The target is a bacterial ErfK/YbiS/YcfS/YnhG family protein.

Target sequence: MQINISFKKQQLDVLGDDGALLASYAVSTALNGPGEQKDSGCTPRGAHIVRAKIGAGAAPYTVFRGRRPTGEIWTPELAAHYPGRDWILTRILWLSGCEPGFNRLGQVDSMQRYIYIHGTPDTELMGVAASHGCVRMRNTDVIALFDLVPVGTPVWLEDDTARD

Starting nanobody, numbered sequentially along the chain: EVQLVESGGGLVQPGGSLTLSCAASGFTFSLNYMAWYRQAPGKKRELVAGIASGGGSRYMDSVKGRFTISRDNAKNSVYLQMNSLRAEDTAVYYCATALVYGGTPDFVWGQGTLVTVSS

Backbone model:
């Protein structure tokens, strides 16, 4: 089982071991585009794995901070009190790079940059790059993904934006 | 037991070509990311090219257009075709993979094959 994410399509595909398409979801990656550098606000490229899964059994729209539930449930009313707050909702799949010197270790470490796949408010557009590095998903989609893939699942982030 | 065995290194003139091969065993090759790294004397080991299980590939900037990574899942092998070789390509080349145990990648390296580009 493997996850492929296309920067160009803003799409996450789950493939079986035989290459069969098992699921496909819209995503939103970083507004700043692909990149691995610490503090760049970019979504890193290349080979990764699902290092950890956080939020098993949590209610949809559970709010996370520091990889822990805050006790809040996201609603439009709550969001109105905190304009500009970055919302991490529902489930977290925490990524680790598999490429020392490119997306692992030093100033290019996806895990230490806290690059997640996570749920986001229903008001956010999917299919467009709008995050600060993480891979955003609709809450129902991230629950389905979370239940489908185990820890250690390979994640390939394909920089296909350079193709014209 | 996981093994990565590189071959095909040697002495080549600038502008020449060389094909490196890596035979892999002890893991499910077709499901794993594979890579070539290199280490020049006195330098840190650096990623040269990588290839996903599904065939997507990527390259360091200085080798784009000159090097091609490929894989043959039936032979459990990964290749690096190196064209238009330059003196700065002189290094020991390592085949590599990342195996996952409990959500942590364990990086596995071959013994390396020496490539010398010399006029």
């Amino acid at each position: 089982m493997q996850i492929n994410i296309s920067f160009k399509k803003q799409q996450l595909d789950v493939l079986g071991d035989d290459g069969a398409l098992l699921a496909s979801y819209a995503v939103s990656t970083a507004l700043n585009g692909p990149g691995e550098q610490k503090d760049s606000g970019c979504t890193p490229r290349g080979a990764h794995i699902v290092r950890a899964k956080i939020g098993a059994g949590a209610a949809p729209y559970t709010v996370f901070r520091g990889r822990r539930p805050t006790g809040e449930i996201w609603t439009p009313e709550l969001a109105a009190h905190y304009p500009g707050r970055d919302w991490i909702l529902t489930r977290i799949l925490w990524l680790s790079g598999c490429e020392p010197g490119f997306n692992r270790l030093g100033q290019v470490d996806s895990m230490q940059r806290y690059i997640y796949i996570h749920g986001t408010p229903d008001t956010e557009l999917m299919g467009v790059a709008a995050s600060h590095g993480c891979v955003r998903m609709r809450n129902t989609d991230v629950i389905a993904l979370f239940d489908l893939v185990p820890v250690g699942t390979p994640v390939w982030l394909e920089d296909d934006t350079a193709r014209d | 037991e996981v093994q990565l065995v590189e071959s095909g290194g040697g002495l080549v003139q600038p502008g020449g070509s060389l094909t490196l091969s890596c035979a892999a065993s002890g893991f499910t090759f077709s499901l794993n990311y594979m890579a070539w790294y290199r280490q020049a004397p006195g330098k840190k080991r650096e990623l040269v090219a990588g290839i996903a299980s599904g065939g997507g590939s990527r390259y360091m900037d200085s080798v784009k257009g000159r090097f091609t990574i490929s894989r043959d899942n039936a032979k459990n092998s990964v290749y690096l075709q190196m064209n238009s070789l330059r003196a700065e390509d002189t290094a020991v080349y390592y085949c590599a993979t990342a195996l996952v145990y409990g959500g942590t990648p364990d990086f596995v390296w071959g013994q390396g094959t020496l490539v010398t580009v010399s006029s």

All structures and binding effects here are model predictions, and experiments might show something different.

## Variant 1: Leu31Ser

Leu31, in the binder's CDR1, rests against target Asp17. Changing it to serine leaves predicted affinity about the same. Ser31 has no steady partner, and binder Val100 loses its contact with target Gly152, so neither contact seems to contribute much. The starting design is kept.

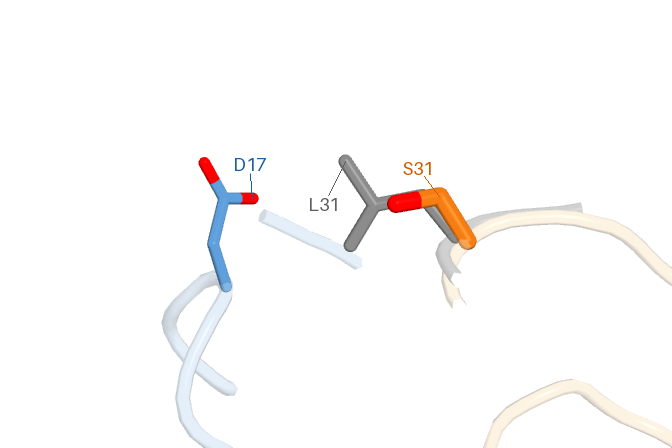
Leu31Ser beside target Asp17, with the old side chain in gray, the new one in orange and the target in blue. Each close-up shows one of several predicted models, with close polar atoms joined by dashes; the discussion ignores those that don't recur across predictions.

## Variant 2: Tyr33Met

Tyr33 in CDR1 lies against target Ala47, Glu99 and Trp156 and hydrogen-bonds to Glu99. Methionine is predicted to destabilize the complex severely. The model cannot place this variant reliably, probably because a flexible thioether replaces neither the flat ring nor its hydroxyl. Tyr33 stays.

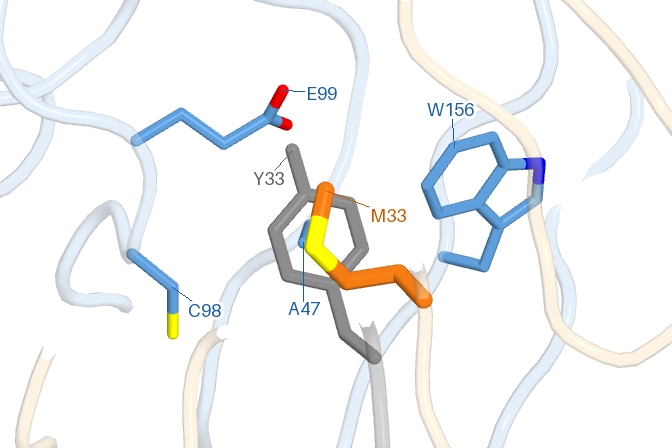
Tyr33Met with target Ala47, Cys98, Glu99 and Trp156.

## Variant 3: Tyr33Phe/Val100Lys/Phe107Tyr

Binder Tyr33 hydrogen-bonds to target Glu99. In CDR3, Val100 touches target Ile49 and Gly152, while Phe107 meets target Cys98, Pro100 and Arg104. This variant is far less likely to bind, by the model, and is dropped. Its new contacts are uncertain. Losing the Tyr33 hydroxyl or putting a charge beside hydrophobic Ile49 could be responsible, but no mutation is isolated.

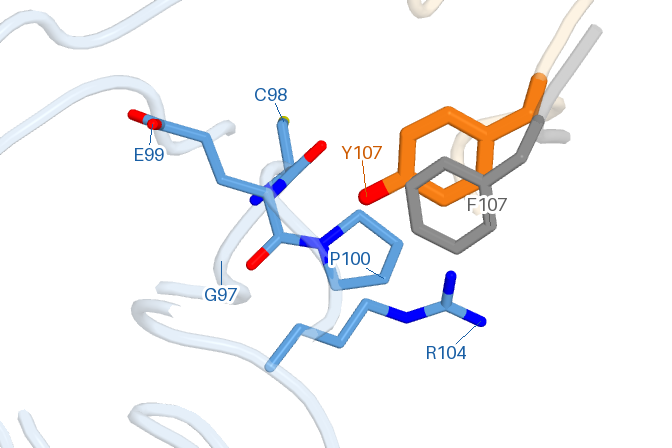
Phe107Tyr with target Cys98, Pro100, Arg104 and their neighbors.

## Variant 4: Ser53Ile/Gly54Asn

In CDR2, Ser53 hydrogen-bonds to target Gln2, which Gly54 only grazes. Together the mutations are expected to enhance affinity. Ile53 gives up the hydrogen bond and lies against target Gln2 and Pro154, while Asn54 lightly contacts target Gln2, Asn4 and Leu15. The added surface may outweigh one exposed hydrogen bond, though either mutation could supply the gain. This becomes the best design so far.

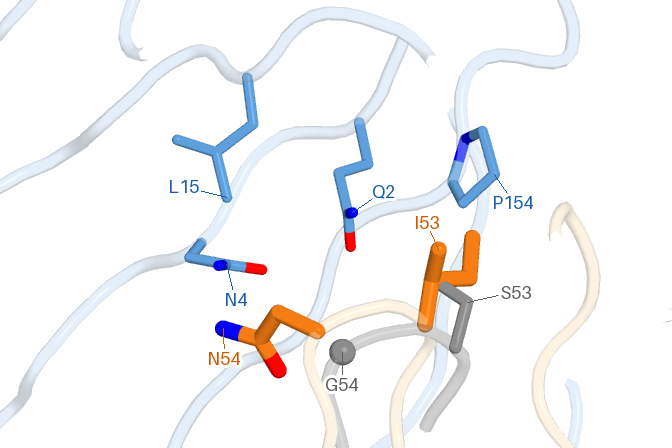
Ser53Ile/Gly54Asn with target Gln2, Asn4, Leu15 and Pro154.

## Variant 5: Ile53Ser/Gly102Leu

Binder Ile53 contacts target Gln2 and Pro154, whereas Gly102 in CDR3 has no regular partner. The pair is expected to reduce affinity sharply and is not kept. No dependable binding geometry emerges. Serine presumably surrenders the packing at position 53, and leucine may disturb a loop shape that needs glycine's backbone freedom.

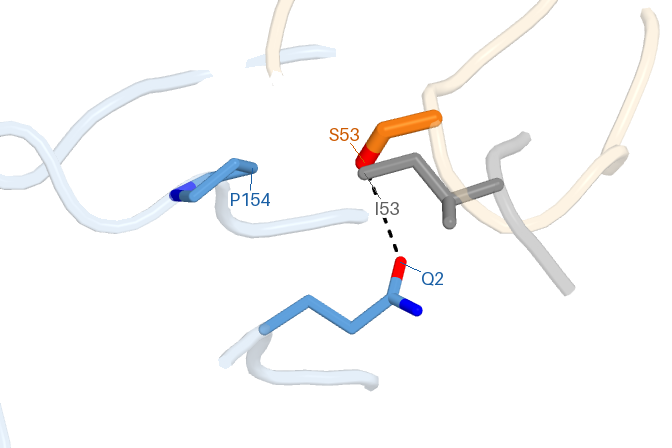
Ile53Ser with target Gln2 and Pro154.

## Variant 6: Ala52Leu

The methyl group of CDR2 Ala52 sits against target Trp156. By the model, leucine here makes binding much less likely. The complex is too uncertain to show new contacts, but the likely problem is size: a longer, branched side chain could push CDR2 away from the indole ring. Ala52 is retained.

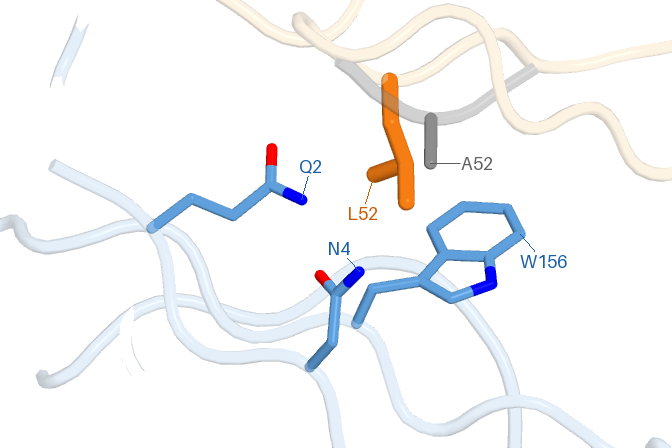
Ala52Leu with target Gln2, Asn4 and Trp156.

## Variant 7: Gly50Ile/Thr104Ser

Gly50 in CDR2 just reaches target Trp156, and Thr104 in CDR3 brushes target Arg51. A large destabilization of the complex is predicted, with no trustworthy placement of the binder. Crowding near Trp156 by isoleucine seems a likelier cause than the conservative serine, although this variant cannot separate them. Both mutations are discarded.

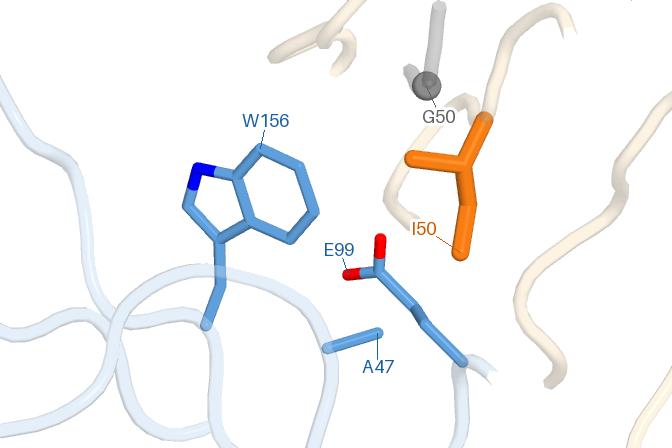
Gly50Ile with target Ala47, Glu99 and Trp156.

## Variant 8: Ile53Ser/Ala98Ile/Val100Ile

Binder Ile53 touches target Gln2 and Pro154, while CDR3 Ala98 and Val100 meet target Cys98 and Ile49, respectively. Compared with the best design so far, this variant is far less likely to bind, by the model. Its interface is unresolved. Two larger side chains may overfill the CDR3 contact while serine thins the CDR2 contact. None is carried forward.

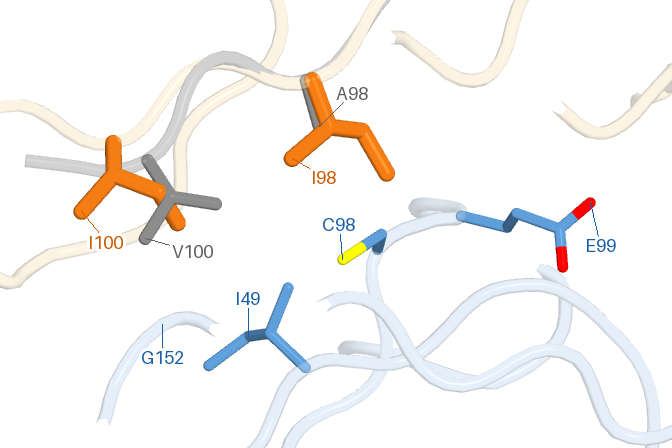
Ala98Ile/Val100Ile laid onto the earlier design's pose, with target Ile49, Cys98, Glu99 and Gly152.

## Variant 9: Leu31Ile/Ile53Thr/Gly103Ala

Binder Leu31 contacts target Asp17, and binder Ile53 contacts target Gln2 and Pro154. Gly103 in CDR3 skims target Ile49, Arg51, Val151 and Gly152. The combination is expected to reduce affinity greatly and is set aside. The model settles on no clear arrangement. Since position 31 tolerates serine, suspicion falls more on reduced packing at 53 or an extra methyl where Gly103 approaches the target.

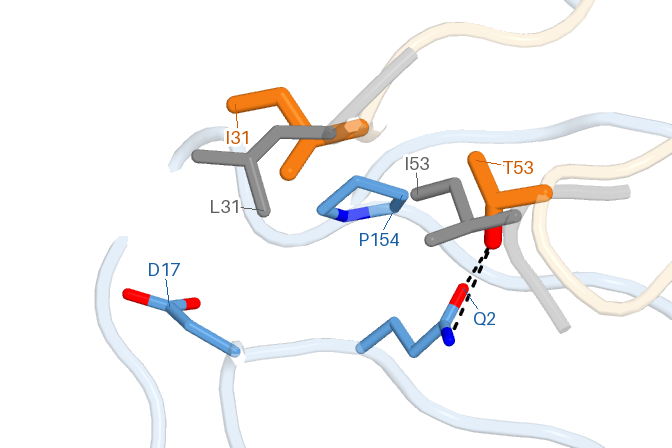
Leu31Ile/Ile53Thr with target Gln2, Asp17 and Pro154.

## Variant 10: Gly50Asp

Binder Gly50, in marginal contact with target Trp156, now changes alone. Aspartate is predicted to destabilize the complex strongly, leaving its geometry in doubt. Repulsion from target Glu99 may contribute, but a simple lack of room would account for both this result and the isoleucine-containing variant. Glycine stays.

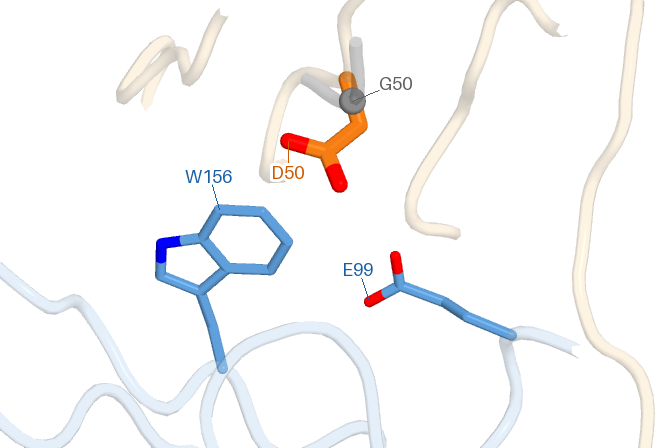
Gly50Asp with target Glu99 and Trp156.

## Variant 11: Ser57Ile

Ser57 in CDR2 makes glancing contact with target Trp156. With isoleucine, the nanobody is more likely to bind, by the model. Ile57 also only grazes Trp156, so the contacts do not explain the gain; a β-branched residue may favor the local backbone shape. Ser57Ile joins Ile53 and Asn54 in the best design so far.

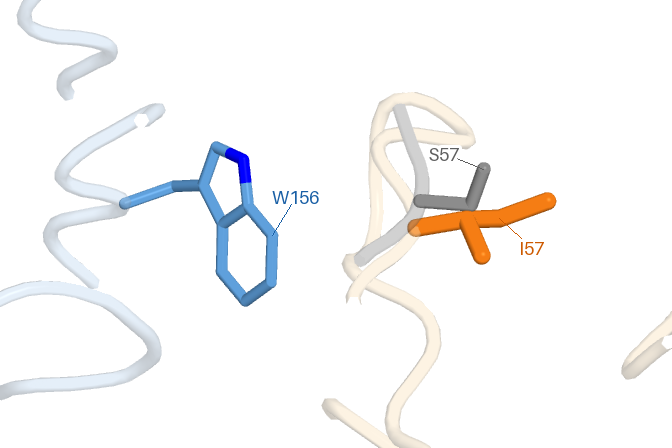
Ser57Ile beside target Trp156.

## Variant 12: Gly56Trp

Gly56 in CDR2 lies just within reach of target Trp156. Introducing tryptophan is expected to reduce affinity by a wide margin, and no reliable contacts can be assigned. The bulky ring may not fit, or the turn may need backbone angles that glycine adopts most easily. Gly56 is kept.

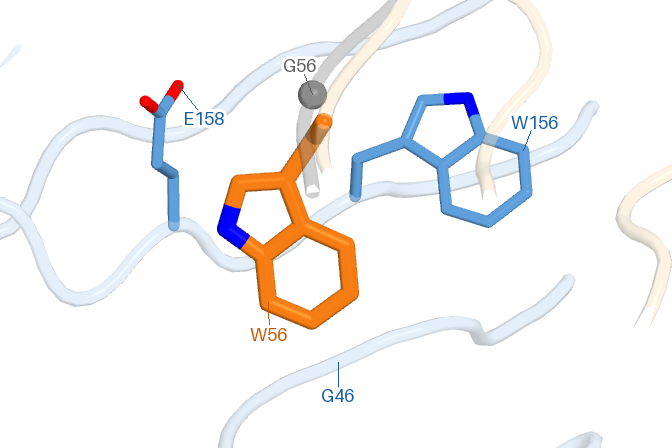
Gly56Trp with target Gly46, Trp156 and Glu158.

## Variant 13: Ile53Met/Arg58Lys/Phe107Ser

Binder Ile53 touches target Gln2 and Pro154. Arg58 in CDR2 forms a salt bridge with target Glu99 and lies along target Phe102 and Trp156. Binder Phe107 covers target Cys98, Pro100 and Arg104. The three mutations are predicted to stabilize the complex, and all enter the best design so far.

Met53 contacts target Gln2 and Asp17. Lys58 preserves the salt bridge and aromatic contacts and adds target Gly46. Ser107 only brushes Pro100 and Arg104, and binder Tyr37 loses its packing and hydrogen bond to Pro100. Meanwhile, the backbones of binder Gly103 and Pro105 gain hydrogen bonds to target Arg51 and Arg104, respectively. CDR3 may settle differently without the phenyl ring, but no single mutation can take the credit.

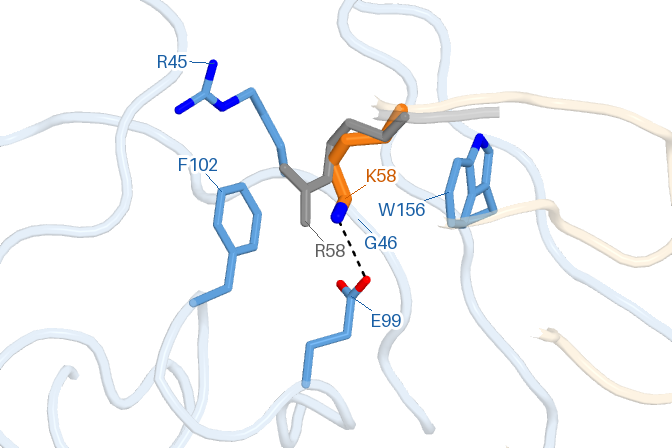
Arg58Lys with target Arg45, Gly46, Glu99, Phe102 and Trp156.

## Variant 14: Tyr33Val/Asn54Ser/Gly56Tyr

Binder Tyr33 still engages target Ala47, Glu99 and Trp156. Binder Asn54 now hydrogen-bonds to target Asn4 and rests on target Leu15, while binder Gly56 skirts target Trp156 and Glu158. The model finds this variant much less likely to bind and gives it no firm orientation. The result fits the earlier single mutations at 33 and 56, leaving the effect of Asn54Ser unknown. None is retained.

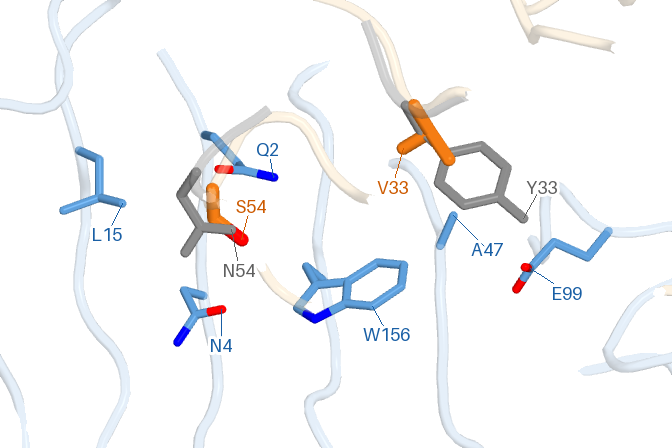
Tyr33Val/Asn54Ser laid onto the earlier design's pose, with target Gln2, Asn4, Leu15, Ala47, Glu99 and Trp156.

## Variant 15: Lys58Arg/Thr104Asn/Ser107Phe

Binder Lys58 pairs with target Glu99 and touches target Gly46, Phe102 and Trp156. In CDR3, Thr104 grazes target Arg51 and Arg104, and Ser107 grazes target Pro100 and Arg104. Expected affinity is essentially unchanged, so the best design so far stands.

Arg58 contacts Phe102 and Trp156 without the salt bridge, Asn104 hydrogen-bonds to Arg51, and Phe107 again covers target Cys98, Pro100 and Arg104. Binder Tyr37 recovers its hydrogen bond, and binder Asn54 and Met60 gain contacts with target Gln2 and Phe102, respectively. The CDR3 backbone hydrogen bonds disappear, however, so gains and losses appear to cancel.

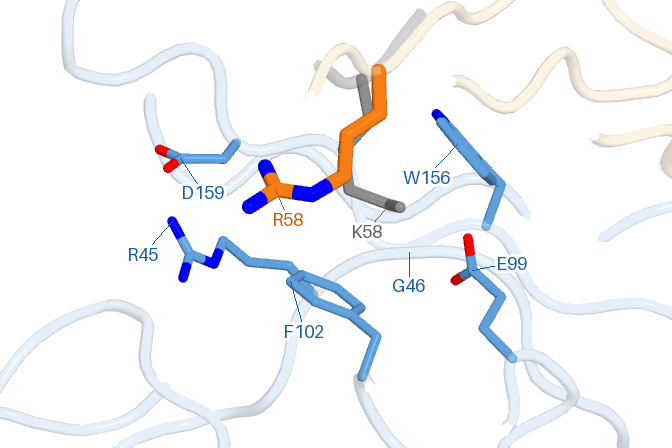
Lys58Arg with target Gly46, Glu99, Phe102, Trp156 and nearby residues.

## The resulting design

The best design overall is variant 13, which carries Ser53Met/Gly54Asn/Ser57Ile/Arg58Lys/Phe107Ser relative to the start. By the model, it is far more likely to bind than the starting nanobody, although its interface is predicted with only moderate confidence.

Final sequence: EVQLVESGGGLVQPGGSLTLSCAASGFTFSLNYMAWYRQAPGKKRELVAGIAMNGGIKYMDSVKGRFTISRDNAKNSVYLQMNSLRAEDTAVYYCATALVYGGTPDSVWGQGTLVTVSS

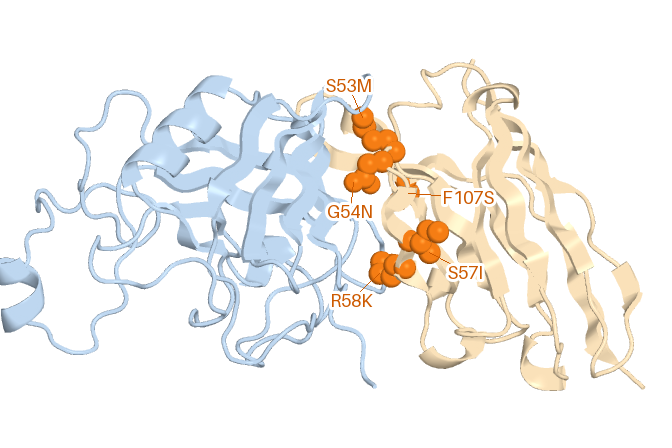
The whole final complex, with the target in pale blue, the binder in pale orange and side chains that differ from the start as orange spheres.

## What the predictions favor

The modelled interface centers on target Trp156, Glu99 and Phe102. Here the predictions favor a binder with tyrosine at 33, a small residue such as alanine at 52, and a long, positively charged side chain at 58, supported by framework Leu47. Toward target Gln2, Asn4 and Leu15, they favor isoleucine or methionine at 53 together with Asn54. Isoleucine at 57 also helps, despite little direct contact.

In CDR3, compact nonpolar Ala98, Val100 and Pro105 cover target Ile49 and Cys98, while the loop's backbone hydrogen-bonds to target Arg51 and Arg104. Binder position 107 accommodates serine or phenylalanine in the combinations tried, and position 31 accepts leucine or serine.

The predictions argue against replacing Tyr33, enlarging Ala52, or adding side chains at Gly50 and Gly56. Larger residues at binder positions 98, 100, 102 and 103 also look risky, though that evidence comes only from combined mutations.